# Antibody Fv substitutions against a non-specific lipid-transfer protein

Target, a non-specific lipid-transfer protein from Mesangiospermae: MARSAALFAILFAFAWSAAPYAEGAITCGAVDSKIGPCVSYVMGKGPLPAGCCSGIRSLNSMAKSTPDRQQACNCLKSAAAKLPGLKVPLAAGLPGKCGVSLPYSISTSINCATVH

Starting Fv, numbered sequentially along each chain: VH: EVQLQESGPSLVKPSQTLSLTCSVTGDSSGLNPVSWIRKFPGNKLEYMGYIFTNGLKDYHPSLKSRISITRDTSKNQYYLQLNSVTTEDTATYYCARNPLEYWGQGTSVTVSS VL: DIVLTQSPATLSVTPGDSVSLSCRASQSVDDSLHWYQQKSHESPRLLIKYASELASGIPSRFSGSGSGTDFTLSINSVETEDFGMYFCQQDDDFPFTFGGGTKLEIK

Here is the predicted structure of the unmutated complex.
């Protein structure tokens, strides 16, 4: 249940696309802003706020191209690495709790360059 | 790049309140909290607590009754208040960002009559 | 609280030696174990994050290994700038804790 498992669960929220890449517009600042409401929940410090699921859905809708999805993946990886006390199972369960559909399966260890 | 700088008094009398400020510059967007850590004489480190910009915080249980960590997001400043200090609170105080990659230079505080 | 026990307390070596420093946790912290160096009159410097990831700007002679309860910091061919204190730290469960440190000193 390492940091890789947390990234796996978070990435489940973002659809993969086979479309040719456009330059990404997603910044890690925007990603952090969207998932900020999730922090207390994934640290095990409180219940899942409605703002968390709204943020995850918003991030999913922003990541329309393959470059966007790869950038969002890298940003989530970075965020997970910085959060003290991250509870991997809680982060892993977020897509399901927020009703976010996954267009494809990913492994327990994700290379963000392989996200389509 | 991120820089952190602690400031405050170097000498505090027993039973008084220790107040320190951490000024942060060069900060990038992120979910990285500011943490307060102190190093006692003898090289023991204690993680005192942390605070996120959204106000989420935790305090070491042994300090909970007398510590307060706050912030002013418009100034990008973070504050440590420790009430009712004793000589056992003599230490070097640091602020840092997780996974504690950026540290302030530290400020030495002596609690003495 | 999770107790981190570092050993040895002091390690005296000659530049060029290779060394290993131990950190044992009182319960599993998975890979949420980080290593810091602190030289005299300096702030701590992050060396290794998440048990084995080399922090930015840290020489490759430093490496970390382990998971769960037993962790090792290794320095291959110690250089004169490496002498100082080394601390492990866990951020798996609050309160986050540091080990007691290992002093690396010149023989």
């Amino acid at each position: 249940m390492a940091r890789s498992a947390a990234l796996f669960a978070i990435l489940f929220a973002f659809a993969w696309s086979a479309a040719p890449y456009a330059e990404g517009a997603i910044t890690c600042g925007a990603v952090d802003s969207k998932i900020g409401p999730c922090v207390s929940y994934v640290m095990g410090k409180g219940p899942l706020p409605a703002g968390c699921c709204s943020g995850i859905r918003s991030l999913n809708s922003m990541a329309k191209s393959t470059p966007d999805r790869q950038q969002a993946c890298n940003c989530l990886k970075s965020a997970a690495a910085k959060l003290p006390g991250l509870k991997v199972p809680l982060a892993a369960g977020l897509p399901g709790k927020c009703g976010v559909s996954l267009p494809y399966s990913i492994s327990t260890s994700i290379n963000c360059a392989t996200v389509h | 790049e991120v820089q952190l700088q602690e400031s405050g008094p170097s000498l505090v009398k027993p039973s008084q309140t220790l107040s320190l400020t951490c000024s942060v510059t060069g900060d990038s967007s992120g979910l990285n909290p500011v943490s307060w850590i102190r190093k006692f004489p003898g090289n023991k480190l204690e993680y005192m607590g942390y605070i996120f910009t959204n106000g989420l915080k935790d305090y070491h249980p042994s300090l909970k009754s007398r510590i307060s960590i706050t912030r002013d997001t418009s100034k990008n400043q973070y504050y440590l208040q420790l009430n009712s200090v004793t000589t056992e609170d003599t230490a070097t105080y640091y602020c840092a960002r997780n996974p504690l990659e950026y540290w302030g230079q530290g400020t030495s505080v002596t609690v003495s009559s | 609280d999770i107790v981190l026990t570092q050993s040895p307390a002091t390690l005296s070596v000659t530049p060029g030696d290779s060394v290993s420093l131990s950190c044992r946790a009182s319960q599993s912290v998975d890979d949420s174990l980080h290593w810091y160096q602190q030289k005299s009159h300096e702030s701590p410097r992050l060396l290794i994050k998440y048990a084995s990831e080399l922090a930015s700007g840290i020489p490759s002679r430093f490496s970390g290994s382990g998971s769960g309860t037993d962790f090792t910091l290794s320095i291959n061919s110690v250089e004169t700038e490496d002498f100082g204190m080394y601390f492990c730290q866990q951020d798996d469960d609050f309160p986050f804790t540091f080990g007691g440190g290992t002093k690396l000193e010149i023989k």

All structures and binding outcomes here came from computational prediction, not measurement.

## The heavy-chain CDR-H1 and CDR-H3 loops and light-chain CDR-L1

The first mutant combined heavy-chain Asn32His + Val34Ile + Pro99Lys with light-chain Ser32Lys. Heavy-chain Asn32 and Pro99 had rested against target Lys82, Val34 had no stable contact, and light-chain Ser32 had grazed target Arg3. The modelled interface deteriorated sharply, and the Fv could not be placed reliably. New lysines near basic target residues may have been repelled, but no substitution could be singled out.

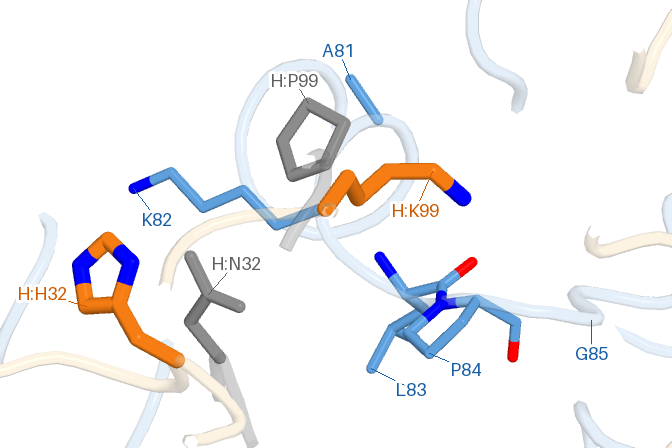
Heavy-chain Pro99Lys + Asn32His near target Ala81 to Gly85, with old side chains in gray, new ones in orange and target residues in blue. The close-ups each come from a single predicted structure, whose polar contacts are dashed; the text goes by what most predictions agree on, which may be fewer bonds.

Light-chain Asp31Ile replaced an acid that had brushed target Arg3. It underperformed the starting design in silico and also left the binding orientation uncertain. Loss of a weak charge attraction was a possible cause.

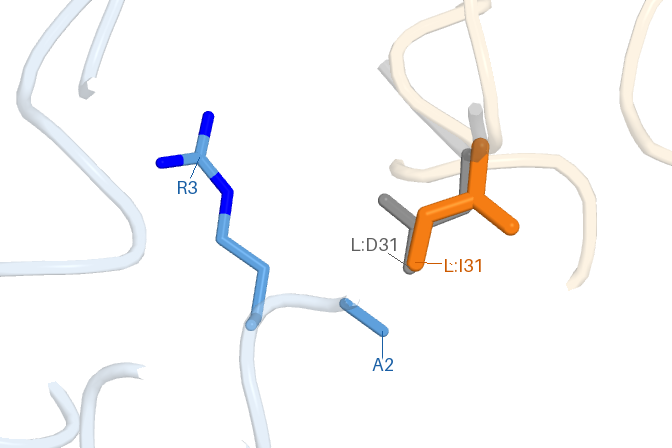
Light-chain Asp31Ile, overlaid on the earlier design's pose, beside target Ala2 and Arg3.

Heavy-chain Pro99Arg changed the CDR-H3 proline that lay against target Lys82. Predicted affinity was higher, and this mutant became the current lead. Arg99 lightly touched the target from Ala80 to Pro84, while heavy-chain Asn98 switched from target Pro84 to Lys82. Arginine's reach and hydrogen-bond donors may have suited the end of this helix, where backbone carbonyls tend to be exposed.

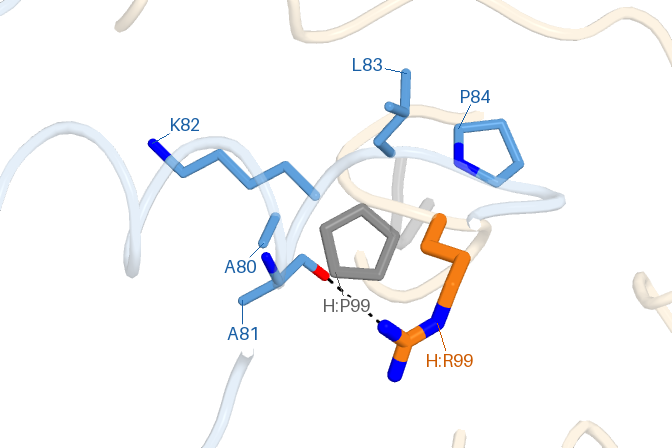
Heavy-chain Pro99Arg alongside target Ala80 to Pro84.

Heavy-chain Pro33Val altered a CDR-H1 contact with target Pro84. The modelled interface improved, and the substitution was carried forward. Val33 still met Pro84, and heavy-chain Leu31 gained backbone hydrogen bonds with target Asp32 and Lys82, although it left target Ile35 and heavy-chain Asn32 loosened from Lys82. Removing the proline ring probably let the loop settle differently while keeping a compact nonpolar contact.

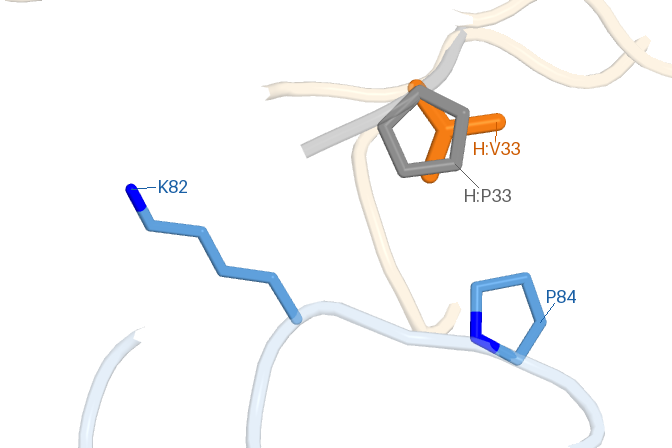
Heavy-chain Pro33Val with target Lys82 and Pro84.

## The target surface from Asp32 to Lys45 and its surroundings

The next mutant carried heavy-chain Val33Phe + Phe52Tyr + Leu56Tyr + Asn98Asp. On the target, Val33 had contacted Pro84; Phe52 had covered Val39, Met43 and Leu83; Leu56 had met Val39 and Ser40; and Asn98 had touched Lys82. The calculation strongly disfavored the combination. Phe33 extended to Met43 and Leu83, Tyr52 lost Met43, and Tyr56 only skimmed Ser40. Asp98 stayed on Lys82, which now lay near the like charge of heavy-chain Arg97. Crowding or repulsion could have contributed.

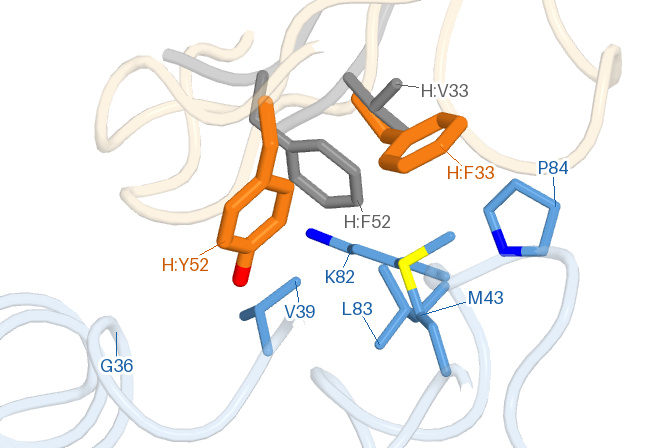
Heavy-chain Phe52Tyr + Val33Phe among target Val39, Met43, Leu83 and Pro84.

Heavy-chain Leu31Thr + Asp58Ser + Asn98Ser was paired with light-chain Tyr50Ala. Leu31 had bonded to target Asp32 and Lys82, Asp58 had formed a salt bridge with target Lys45, Asn98 had met Lys82, and Tyr50 had grazed target Thr108. By the model, this mutant was far less likely to bind than the current lead. Thr31 added a hydrogen bond to Asp32 but lost the one to Lys82, and neither the serines nor the alanine held a steady contact. These losses, including the salt bridge, plausibly added up.

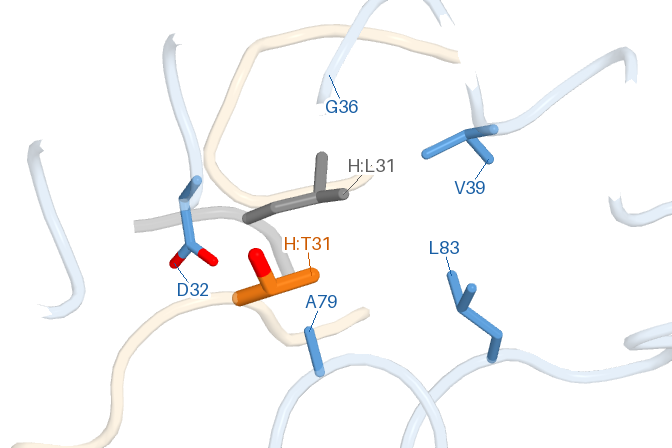
Heavy-chain Leu31Thr near target Asp32, Ala79 and Leu83.

Heavy-chain Leu31Phe + Phe52Gln came with light-chain Tyr50Phe + Glu53Asp. Leu31 had engaged target Asp32 and Lys82, Phe52 the Val39, Met43 and Leu83 patch, and Tyr50 the edge of Thr108; Glu53 had no lasting contact. Predicted affinity was lower. Phe31 kept the backbone bonds and reached Leu83, and the light-chain contacts were unchanged, but Gln52 hardly met its patch. A polar amide was probably a poor match for that nonpolar surface, though it was not tested alone.

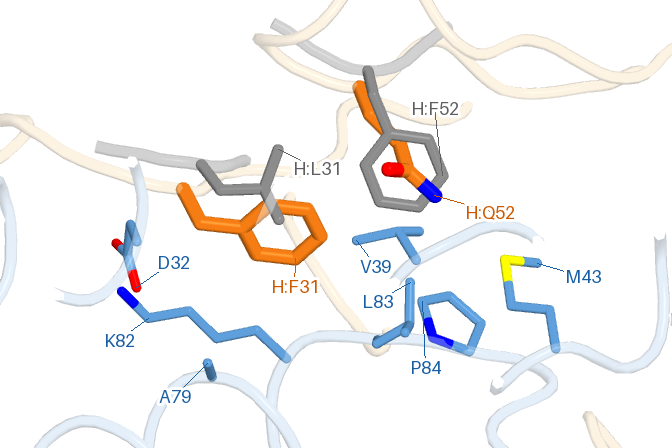
Heavy-chain Leu31Phe + Phe52Gln with target Asp32, Val39, Met43, Lys82 and Leu83.

Heavy-chain Phe52Leu, by itself, changed the same ring over target Val39, Met43 and Leu83. The modelled interface was essentially unchanged in quality, and the current lead was retained. Leu52 made only glancing contact with Val39 and Leu83, suggesting that a smaller nonpolar side chain was enough here.

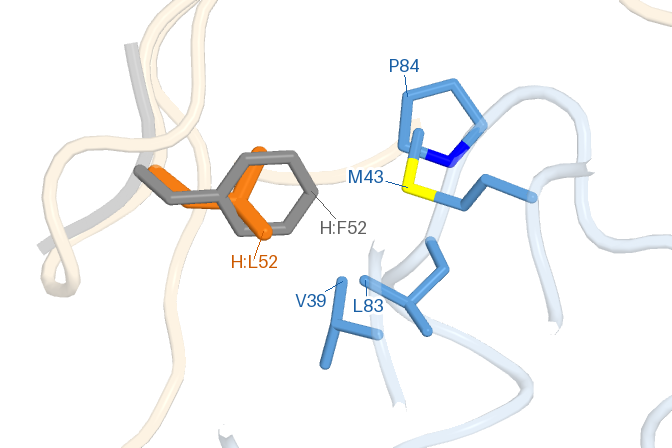
Heavy-chain Phe52Leu facing target Val39, Met43 and Leu83.

## The target's Lys82 to Lys87 segment and the interface rim

Heavy-chain Asn32His + Phe52Leu was combined with light-chain Tyr50Leu + Asp93Glu. Phe52 had covered the nonpolar patch, while Asn32, Tyr50 and Asp93 had only brushed target Lys82, Thr108 and Lys87, respectively. This mutant outperformed the current lead in silico and replaced it. His32 and Arg99 settled against Lys82, Glu93 formed a salt bridge with Lys87, Leu52 rested on Val39, and Leu50 still grazed Thr108. Glutamate's extra length may have helped, but individual contributions were unresolved. Phe52Leu had been neutral alone, and Asn32His had also appeared in the disfavored first mutant.

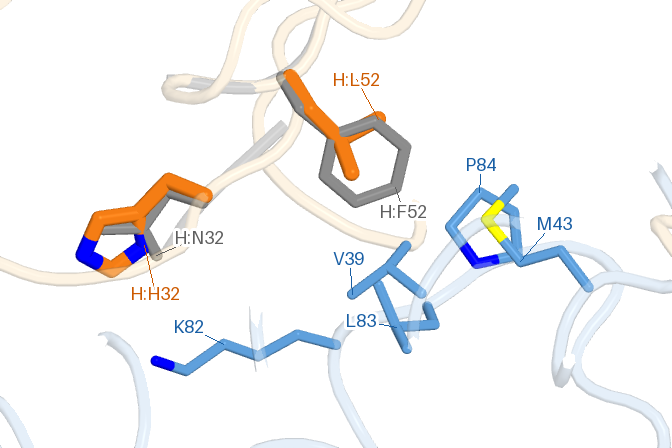
Heavy-chain Phe52Leu + Asn32His with target Val39, Met43 and Lys82.

Another mutant joined heavy-chain Asn54Phe to light-chain Asp30Gly + Leu50Tyr + Glu93Asp, the last two being reversions. Asn54 had skimmed target Gly36, Asp30 had no stable partner, Leu50 had grazed target Thr108, and Glu93 had paired with target Lys87. The modelled interface deteriorated. Phe54 reached target Asp32 and Gly36, but the Lys87 salt bridge disappeared. Heavy-chain Arg99 traded its close fit along target Lys82 to Pro84 for a hydrogen bond to the Leu83 backbone. These losses may have outweighed the gains.

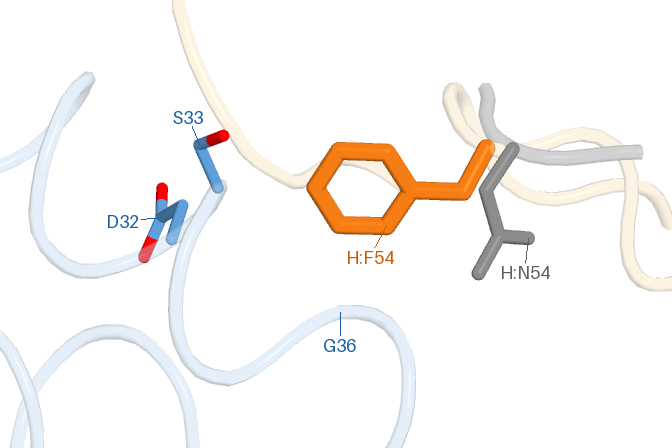
Heavy-chain Asn54Phe beside target Asp32, Ser33 and Gly36.

Heavy-chain Asn98Gln lengthened the amide lying against target Lys82. The calculation disfavored it. Gln98 kept that contact, while heavy-chain Leu52 lost its hold on target Val39. The extra methylene may have shifted the Fv.

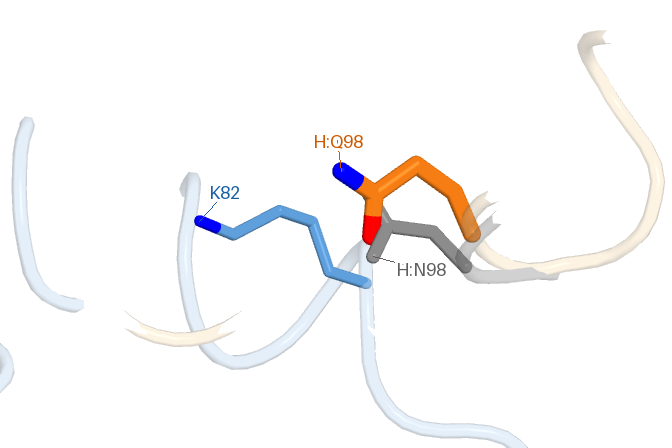
Heavy-chain Asn98Gln next to target Lys82.

Heavy-chain Asn54Lys placed a charge where the asparagine had just reached target Gly36. Predicted affinity stayed about level, and the substitution was not kept. Lys54 found no steady partner, consistent with a tolerant position at the rim.

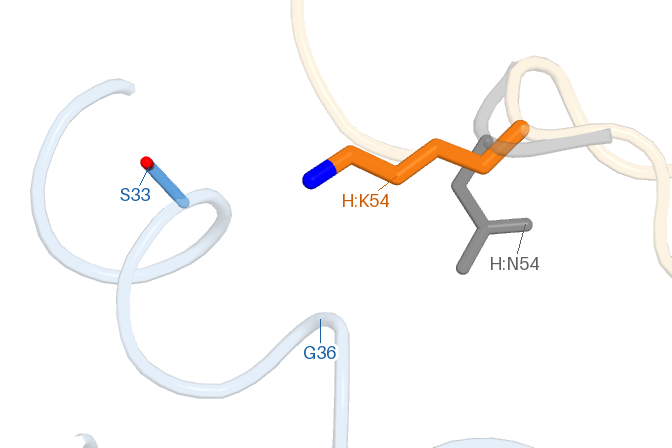
Heavy-chain Asn54Lys near target Ser33 and Gly36.

Heavy-chain Asn98Phe put an aromatic ring in place of the amide contacting target Lys82. By the model, binding became much less likely. Phe98 still touched Lys82, so the contacts did not explain the drop. Together with the glutamine result, it suggested limited room, although smallness alone may not suffice, since aspartate and serine had appeared only in disfavored combinations.

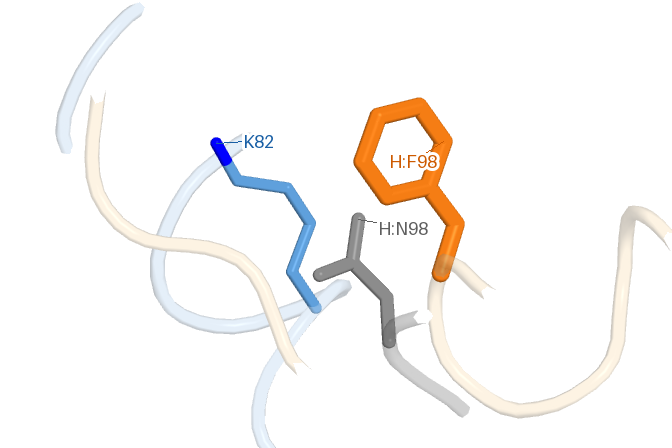
Heavy-chain Asn98Phe next to target Lys82.

Light-chain Phe96Tyr added a hydroxyl to the CDR-L3 ring lying on target Pro84 and Gly85. The calculation showed no clear preference, so the current lead stood. Tyr96 kept both contacts and hydrogen-bonded to the Pro84 backbone. The cost of stripping water from the hydroxyl may have offset that bond.

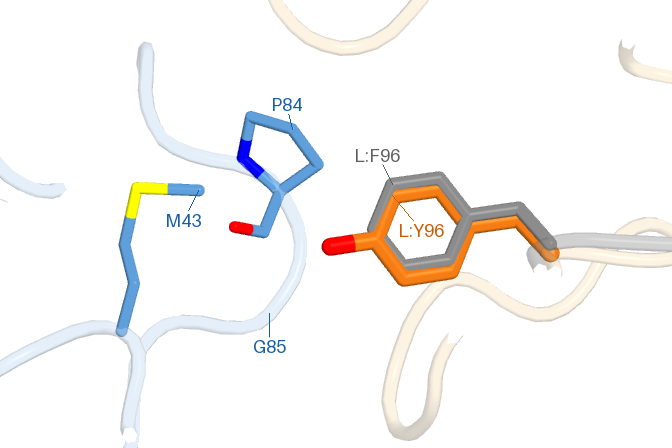
Light-chain Phe96Tyr with target Met43, Pro84 and Gly85.

Heavy-chain Val33Leu + Leu56Val was tested with light-chain Asp92Glu + Phe96Trp. On the target, Val33 had met Pro84, Leu56 had touched Ser40, Asp92 had a backbone hydrogen bond to Lys87, and Phe96 had covered Pro84 and Gly85. The mutant underperformed in silico. Those contacts all persisted and Trp96 also reached Met43, but heavy-chain Arg99 pulled away from target Lys82 and Leu83. Added bulk around Pro84 may have displaced it.

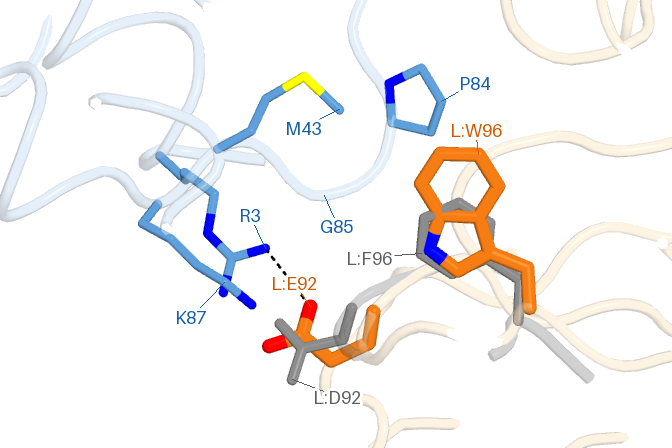
Light-chain Phe96Trp + Asp92Glu near target Met43, Pro84, Gly85 and Lys87.

## The whole interface

The best design carried heavy-chain Asn32His + Pro33Val + Phe52Leu + Pro99Arg and light-chain Tyr50Leu + Asp93Glu. Its interface was confidently modelled, and its predicted affinity was far higher than that of the starting Fv.

Final sequence: VH: EVQLQESGPSLVKPSQTLSLTCSVTGDSSGLHVVSWIRKFPGNKLEYMGYILTNGLKDYHPSLKSRISITRDTSKNQYYLQLNSVTTEDTATYYCARNRLEYWGQGTSVTVSS VL: DIVLTQSPATLSVTPGDSVSLSCRASQSVDDSLHWYQQKSHESPRLLIKLASELASGIPSRFSGSGSGTDFTLSINSVETEDFGMYFCQQDDEFPFTFGGGTKLEIK

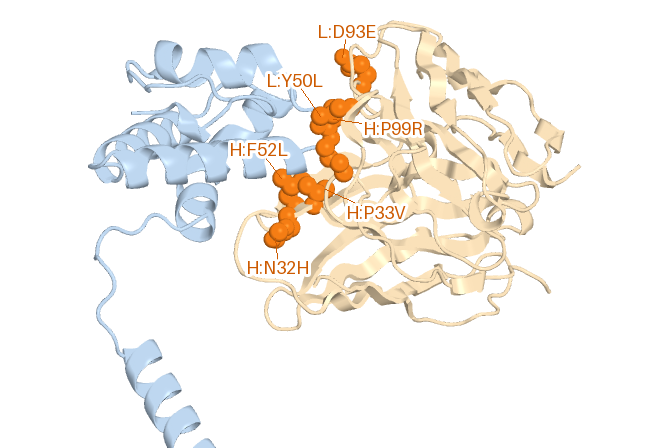
The final complex, with the target in pale blue, the Fv in pale orange and side chains differing from the start as orange spheres.

The predictions favored a close fit around target Ala81 to Lys87. On the heavy chain, single substitutions supported arginine at 99, compact valine at 33 and retention of asparagine at 98. Heavy-chain His32 on target Lys82 and light-chain Glu93 on target Lys87 were favored only as part of a combination. Light-chain position 96 accepted phenylalanine or tyrosine over target Pro84 and Gly85, while the backbones of light-chain Asp91 and Asp92 bonded to Gly85 and Lys87.

Elsewhere, the preferred model placed heavy-chain Tyr50, Leu52 and Leu56 against target Met43, Val39 and Ser40, respectively, with phenylalanine about as good at 52. It also kept the backbone bonds of heavy-chain Leu31 and an acid at heavy-chain 58 opposite target Lys45.

The calculations argued against larger side chains at heavy-chain 98 and isoleucine at light-chain 31. Less directly, they disfavored bulk at heavy-chain 33, polar groups at heavy-chain 52 and loss of either salt bridge. An added contact or hydrogen bond did not by itself ensure higher predicted affinity.